A phenylalanine in a loop of the target, a DUF1798 domain-containing protein from Paenibacillus, sat at one end of an otherwise largely helical site. Several side chains of the starting design, a 93-residue minibinder, gathered around its ring.

Target sequence: MGELIEEIEQIITMYKLNLERQKKYYDYPFTNNTAHYYQLMMIQKSLEAWTSCLEKLKKYKKDRWGPIEPRKSKEFEKRIKLEKEGVPGFITPRTIEAMLVYTKQLESRIEQVEGELLSFQRAQQ

Starting binder: MTKEELIEKVREILDAVEGIDIDFISEDGLEELIDKLVALNDPELTEKFFEAVENLAIYYAALAENGGFNFKMEKYMEYEDKGYDALNEIMKL

The predicted pose of the binder on its target:
């Protein structure tokens, strides 16, 4: 996913550079502006298409793989360890509620991933 | 070189680059460039003009072979730059 995003970013950079070059050439007094306008339009359309593709991939990555609070499970492990060692007050009703909320977030993410895998498999048929 | 000799040499350059027409320069633009070269009568400048035409011909032949611009044309962009920028320098004289 990140490698594909980087490749598309490189393609977009190339189209942006070429668009600026073609705008410069369009302004030269000897350029055939009719023919060159077609080149500009096709480059602009291609840039728009690649940019839209990148935005959709980034949204997909964010929706699927965006941060679930890192180290949340490690924080719970730490609290459990301290409570087992006899240090009072590290597991409270609030701690249990936070564990439940986190678990439900993970379950929702798993259901989303599984649902999208099924949709992908059906689209390939 | 005379106007007629310049035009003939441009045709020779384009013929050597198979499948290319001179569509990238307007007729009026080409005429003005040639008139400047005749008036200036500078062999070094005239040679730079022919090199620019050849570079553009190479670029547009590659563009036609590729079926239009995409990321595969990146390696040819230098030819376009050298061509257009040199012609613009001549036009400003």
């Amino acid at each position: 996913m990140g490698e594909l995003i980087e490749e598309i970013e490189q393609i977009i950079t190339m189209y942006k550079l070429n668009l600026e070059r073609q705008k410069k050439y369009y302004d030269y007094p000897f350029t055939n502006n009719t023919a060159h306008y077609y080149q500009l339009m096709m480059i602009q359309k291609s840039l728009e298409a690649w940019t839209s593709c990148l935005e959709k991939l980034k949204k997909y990555k964010k929706d699927r793989w965006g941060p679930i609070e890192p180290r949340k499970s490690k924080e719970f492990e730490k609290r459990i360890k301290l409570e087992k060692e006899g240090v009072p007050g590290f597991i409270t009703p609030r701690t249990i509620e936070a564990m439940l909320v986190y678990t439900k977030q993970l379950e929702s993410r798993i259901e989303q991933v599984e649902g999208e895998l099924l949709s992908f498999q059906r689209a390939q048929q | 070189m005379t106007k007629e000799e310049l035009i003939e040499k441009v045709r020779e350059i384009l013929d050597a680059v198979e499948g290319i027409d001179i569509d990238f320069i307007s007729e009026d633009g080409l005429e003005e460039l040639i008139d400047k070269l005749v008036a200036l009568n500078d062999p070094e400048l005239t040679e730079k003009f022919f090199e620019a035409v050849e570079n553009l011909a190479i670029y547009y032949a590659a563009l036609a072979e590729n079926g239009g611009f995409n990321f595969k044309m990146e390696k040819y962009m230098e030819y376009e730059d050298k061509g257009y920028d040199a012609l613009n320098e001549i036009m400003k004289l």

The binder's loop at residues 23 to 26 ran along target Phe30 and Asn32, while its fourth helix lay across the target from Met14 to Phe30. All structures and outcomes here came from prediction, not from experiment. Each variant was built on the template, the best design up to that point, and all mutations were in the binder.

## Variant 1

Ile22 to Glu, Pro43 to Ser and Phe49 to Gln were together expected to hurt binding badly. No reliable complex emerged. None of the original residues had held a stable contact with the target, so the two hydrophobic side chains may have been supporting the binder's own fold.

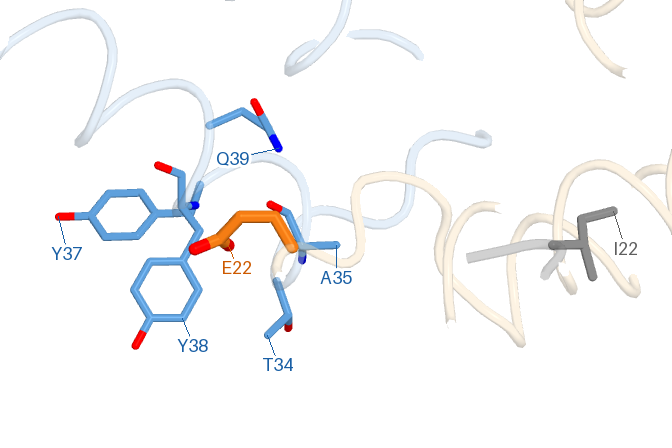
Ile22 to Glu, overlaid on the earlier pose near target Ala35, Tyr38 and Gln39, with the old side chain gray, the new one orange and target residues blue. These views use one predicted model apiece and draw its polar contacts as dashes; the text follows the consensus of the predictions, so the two can differ.

## Variant 2

Tyr60 to Phe, Leu63 to Ile and Phe69 to Trp left predicted binding essentially unchanged. Positions 60 and 63 only grazed the target before and after. Trp69 covered target Met14, Tyr15 and Asn18 as Phe had, suggesting room for a larger ring but little reward. The starting design remained the template.

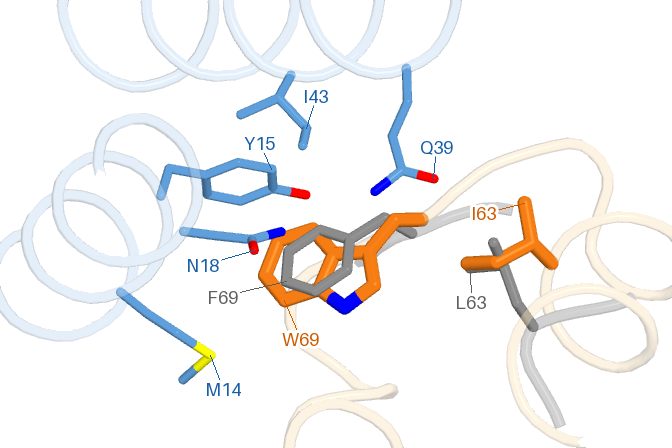
Phe69 to Trp and Leu63 to Ile, with target Met14, Tyr15, Asn18 and Gln39.

## Variant 3

With Ser26 to Leu, Tyr60 to Leu and Leu63 to Asn, the binder was predicted to bind more weakly. Ser26 had hydrogen-bonded to the backbone of target Phe30, whereas Leu26 made no lasting contact. Binder residues 23 to 25 also let go of target Asn32 and Phe30. The loop's release was a plausible cause, though positions 60 and 63 lost their light contacts too.

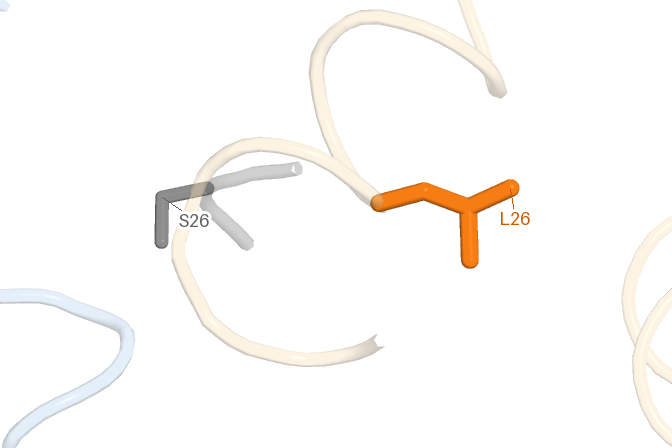
Ser26 to Leu, with the old binder overlaid on the new pose.

## Variant 4

Asp81 to Lys was expected to help. Asp had formed a salt bridge with target Arg21 and a hydrogen bond to target Tyr25. Lys gave up both and rested against Arg21, while binder Phe71 reached target Trp50 and binder Met77 reached target Met14. Despite the like charges, the long hydrocarbon stem of Lys may have suited this spot better than a short carboxylate. This variant became the template.

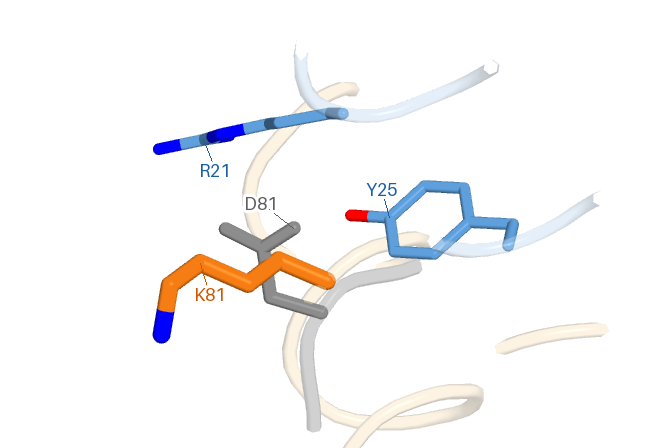
Asp81 to Lys, beside target Arg21 and Tyr25.

## Variant 5

Much weaker binding was predicted for Leu33 to Arg, Phe69 to Tyr and Leu87 to Met. The variant had no dependable placement on the target. Both leucines had lain against target Phe30, and Phe69 against the patch around target Met14. A charge beside the Phe30 ring seemed the likeliest problem, but no mutation was tested alone.

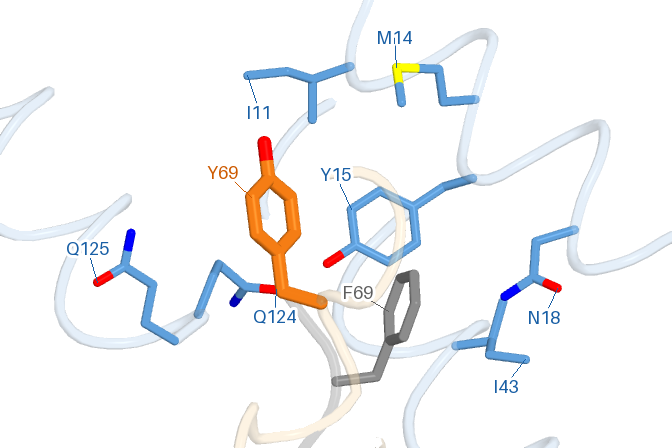
Phe69 to Tyr, near target Met14, Tyr15, Asn18 and Ile43.

## Variant 6

The combination of Asp23 to Ser, Phe71 to Pro and Lys81 to Leu was predicted to bind more tightly. Ser23 kept the backbone hydrogen bond to target Asn32. Where Phe71 had touched target Ile11 and Trp50, Pro nestled against Ile11, Met14 and Tyr15. Leu81 stayed on target Arg21 and added packing and a backbone hydrogen bond with target Tyr25. Both new nonpolar side chains plausibly fitted their patches better, although the credit could not be divided. All three mutations entered the template.

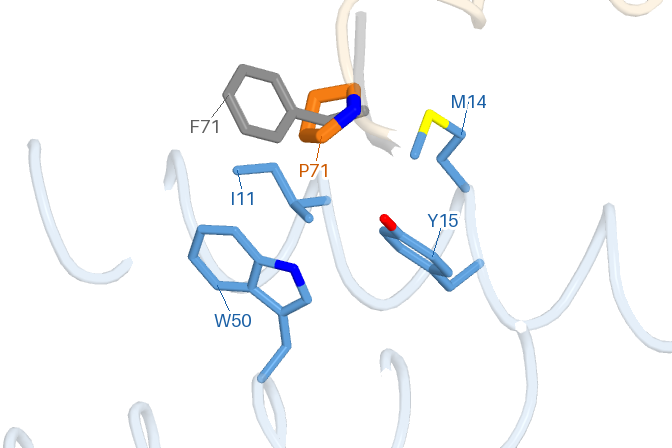
Phe71 to Pro, among target Ile11, Met14, Tyr15 and Trp50.

## Variant 7

Ser26 to Asn, Glu80 to Asp and Tyr84 to Phe were expected to hurt severely. Asn26 retained a backbone bond to target Phe30, and Phe84 kept its aromatic neighbours. The shorter Asp80 still bonded to target Gln22 but no longer lay against target Tyr25. The binder also lost the Ile25 contact with target Phe30 and a salt bridge from Glu78 to target Arg21, so the damage may have been spread out.

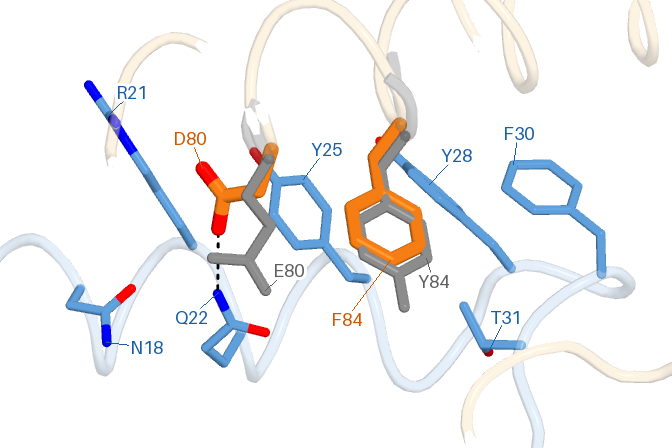
Tyr84 to Phe and Glu80 to Asp, with target Gln22, Tyr25, Tyr28 and Phe30.

## Variant 8

Predicted binding fell sharply with Tyr59 to Gln, Tyr60 to Phe and Asp85 to Phe. The complex could not be modelled with confidence. The tyrosines had only brushed the target, but Asp85 had paired with target Lys24 and hydrogen-bonded to target Tyr28. A phenyl ring can make neither bond, which made position 85 a reasonable suspect.

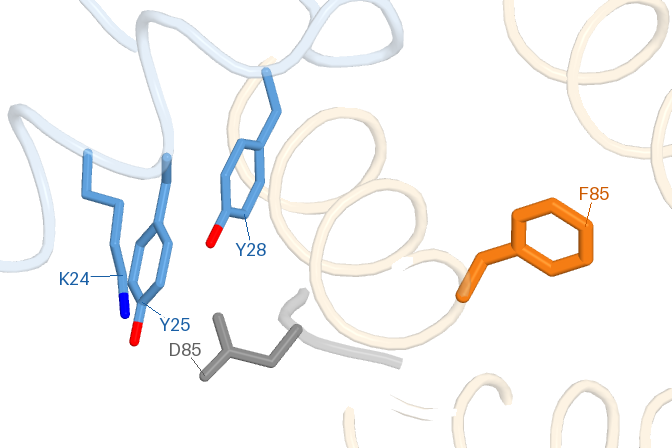
Asp85 to Phe, overlaid on the earlier pose by target Lys24, Tyr25 and Tyr28.

## Variant 9

On its own, Tyr84 to Phe was expected to make little difference, and the template was kept. The ring still sat against target Tyr25, Tyr28 and Phe30, and now also met His36. The hydroxyl therefore looked dispensable, which pointed to positions 26 and 80 in variant 7.

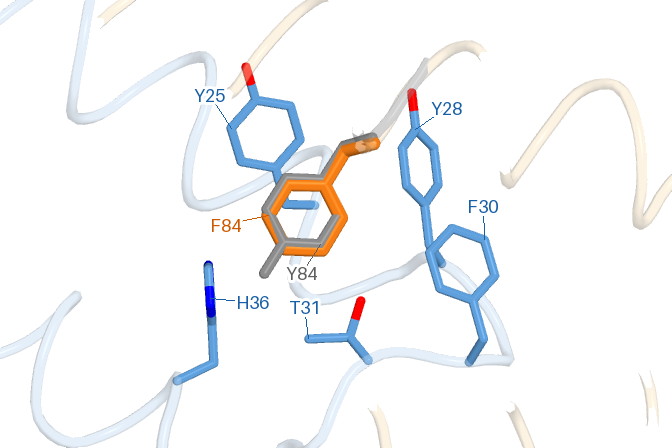
Tyr84 to Phe, among target Tyr25, Tyr28, Phe30 and His36.

## Variant 10

A binder carrying Ser26 to Asp, Pro71 to Phe and Glu74 to Leu was predicted to bind more weakly. Asp26 kept the main-chain bond to target Phe30 but lacked the one from the serine side chain. Phe71 returned to target Trp50 and left Met14, while Leu74 added target Ile11 to its Met14 contact. Losing either the serine hydroxyl or the compact proline could have been responsible.

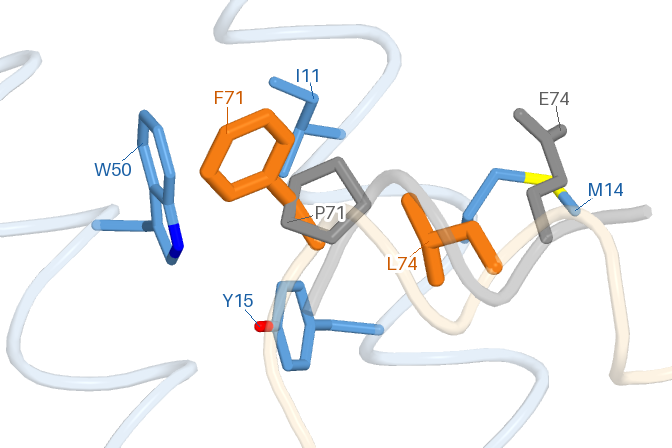
Pro71 to Phe and Glu74 to Leu, with target Ile11, Met14, Tyr15 and Trp50.

## Variant 11

Glu74 to Ile, Glu80 to Gln and Leu81 to Asp brought a large drop in predicted binding. Ile74 stayed on target Met14, and Gln80 kept its contacts with target Gln22 and Tyr25 while adding a bond to Arg21. Asp81 traded leucine's packing for polar bonds to target Arg21 and Tyr25. Binder Phe24 lost its backbone bond to target Asn32, but the contacts did not readily explain so large a fall.

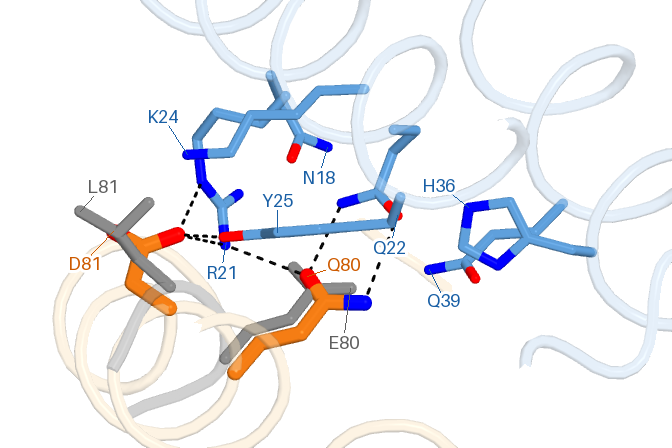
Glu80 to Gln and Leu81 to Asp, near target Arg21, Gln22 and Tyr25.

## Variant 12

Leu81 to Asp alone was expected to hurt. The salt bridge to target Arg21 returned, but packing on Arg21 and Tyr25 disappeared, as did the binder's Glu78 bridge to Arg21. As in variant 4, covering these target side chains appeared more valuable than pairing charges. The predicted loss was smaller than in variant 11, implicating the other mutations there as well.

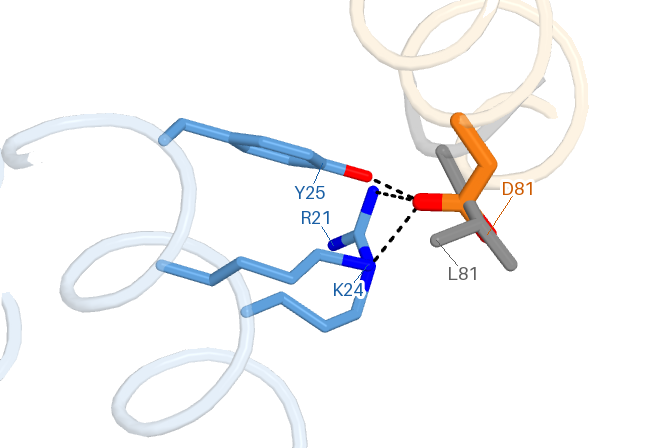
Leu81 to Asp, beside target Arg21, Lys24 and Tyr25.

## Variant 13

The single mutation Glu80 to Val was predicted to make the binder bind far more weakly. Val still touched target Tyr25 but could not hydrogen-bond to target Gln22, and binder Glu78 and Leu81 both lost target Arg21. Binder Tyr59 picked up a bond to Gln22, apparently without compensating. Together with the Asp and Gln variants, this suggested a need for both the reach and the carboxylate of Glu.

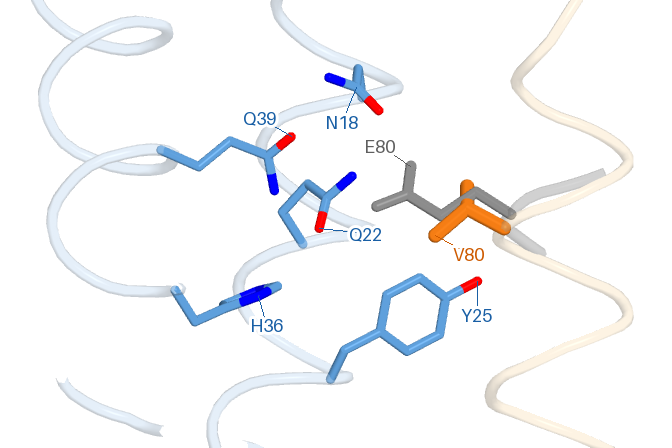
Glu80 to Val, near target Asn18, Gln22 and Tyr25.

## Variant 14

Phe24 to Val, Phe69 to Arg and Glu80 to Gln were expected to hurt greatly. No trustworthy bound structure was obtained. Phe24 had made a backbone bond to target Asn32, Phe69 had covered target Met14 and Tyr15, and Glu80 had bonded to target Gln22. With three separate parts of the interface altered, the cause stayed unresolved.

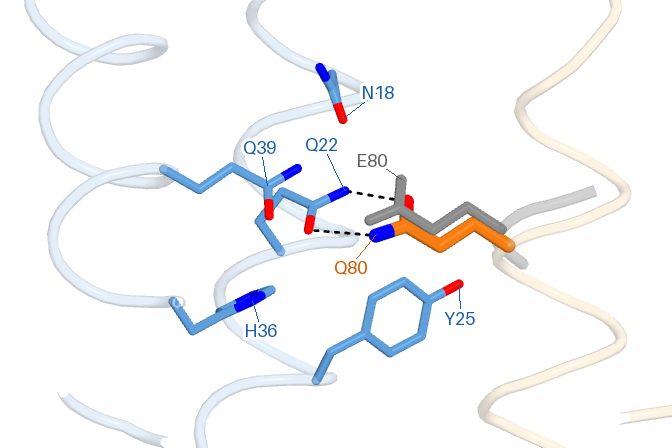
Glu80 to Gln, near target Gln22, Tyr25 and His36.

## Variant 15

Glu74 to Ile had no clear effect on predicted binding, so the template stood. Either side chain leaned on target Met14, suggesting that the charge was unimportant, although binder Phe69 and Pro71 slipped off that methionine. This made Gln80 the likelier source of the extra loss in variant 11.

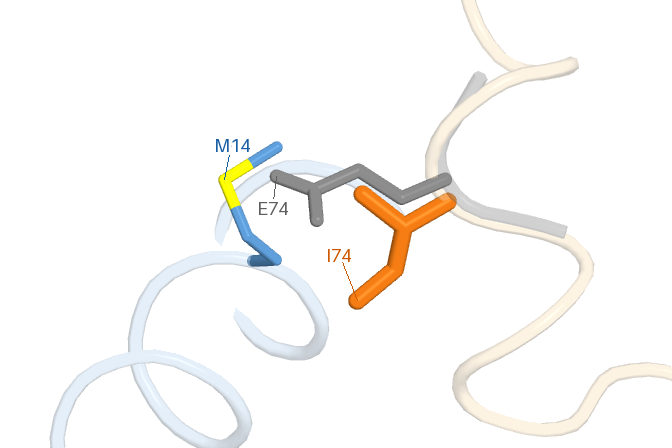
Glu74 to Ile, next to target Met14.

## Variant 16

Weaker binding was predicted for Leu33 to Val, Pro71 to Leu and Asn88 to Val. Val33 still reached target Phe30, but Val88 left it for target Tyr25 while keeping Tyr28, and Leu71 lost target Tyr15. Binder Ile25 and the Ser26 side chain also disengaged from target Phe30. A looser enclosure of that ring may have outweighed the new contacts made by binder Phe24.

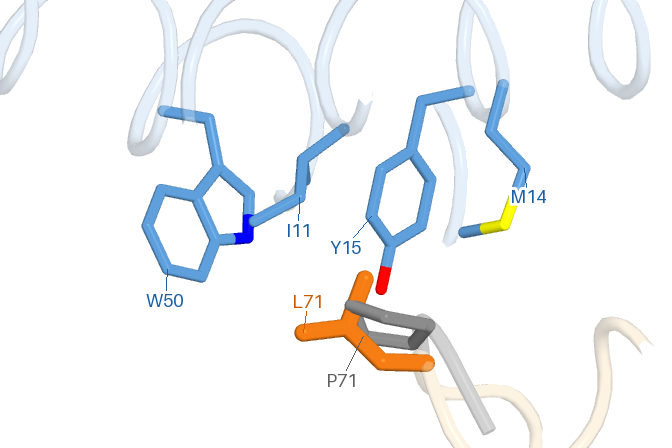
Pro71 to Leu, with target Ile11, Met14, Tyr15 and Trp50.

## What the predictions favored

The best design was variant 6, which differed from the start by Asp23 to Ser, Phe71 to Pro and Asp81 to Leu. It was predicted to bind more tightly than the starting binder, through a confidently modelled interface.

Final binder: MTKEELIEKVREILDAVEGIDISFISEDGLEELIDKLVALNDPELTEKFFEAVENLAIYYAALAENGGFNPKMEKYMEYELKGYDALNEIMKL

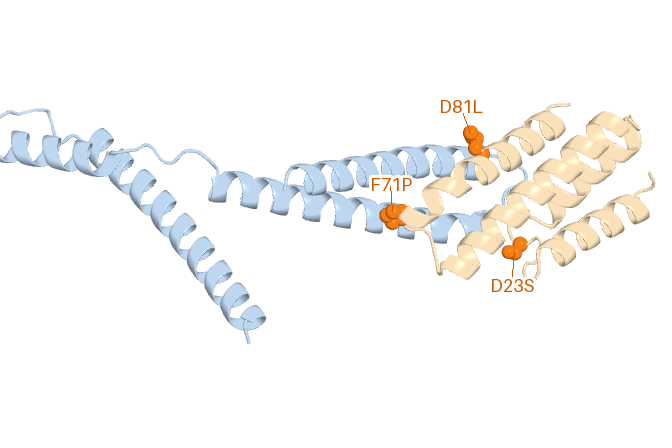
The final complex, with the target pale blue, the binder pale orange and the side chains that differ from the start as orange spheres.

The predictions favored enclosing target Phe30 with binder Ile25, Leu33, Leu87, Asn88, Met91 and an aromatic ring, Tyr or Phe, at 84. Beside it, the binder's loop held the target through backbone bonds and the hydroxyl of Ser26. At the other end, the best models placed an aromatic residue at 69, a compact Pro at 71 and Met77 around target Met14, while position 74 accepted Glu or Ile.

In the middle, single mutations gave the firmest guidance: Glu at 80 for target Gln22 and Tyr25, and a side chain with hydrocarbon bulk, such as Leu, at 81 over target Arg21 and Tyr25. Binder Glu78 and Asp85 supplied the charge pairs with target Arg21 and Lys24.

The predictions argued against Asp at 81, even with its salt bridge, and against shortening or neutralizing Glu80. Less directly, since these mutations came in groups, they disfavored replacing Ser26 or Asp85, putting Arg at 33 or 69, and making the binder's hydrophobic residues polar simply because they did not touch the target.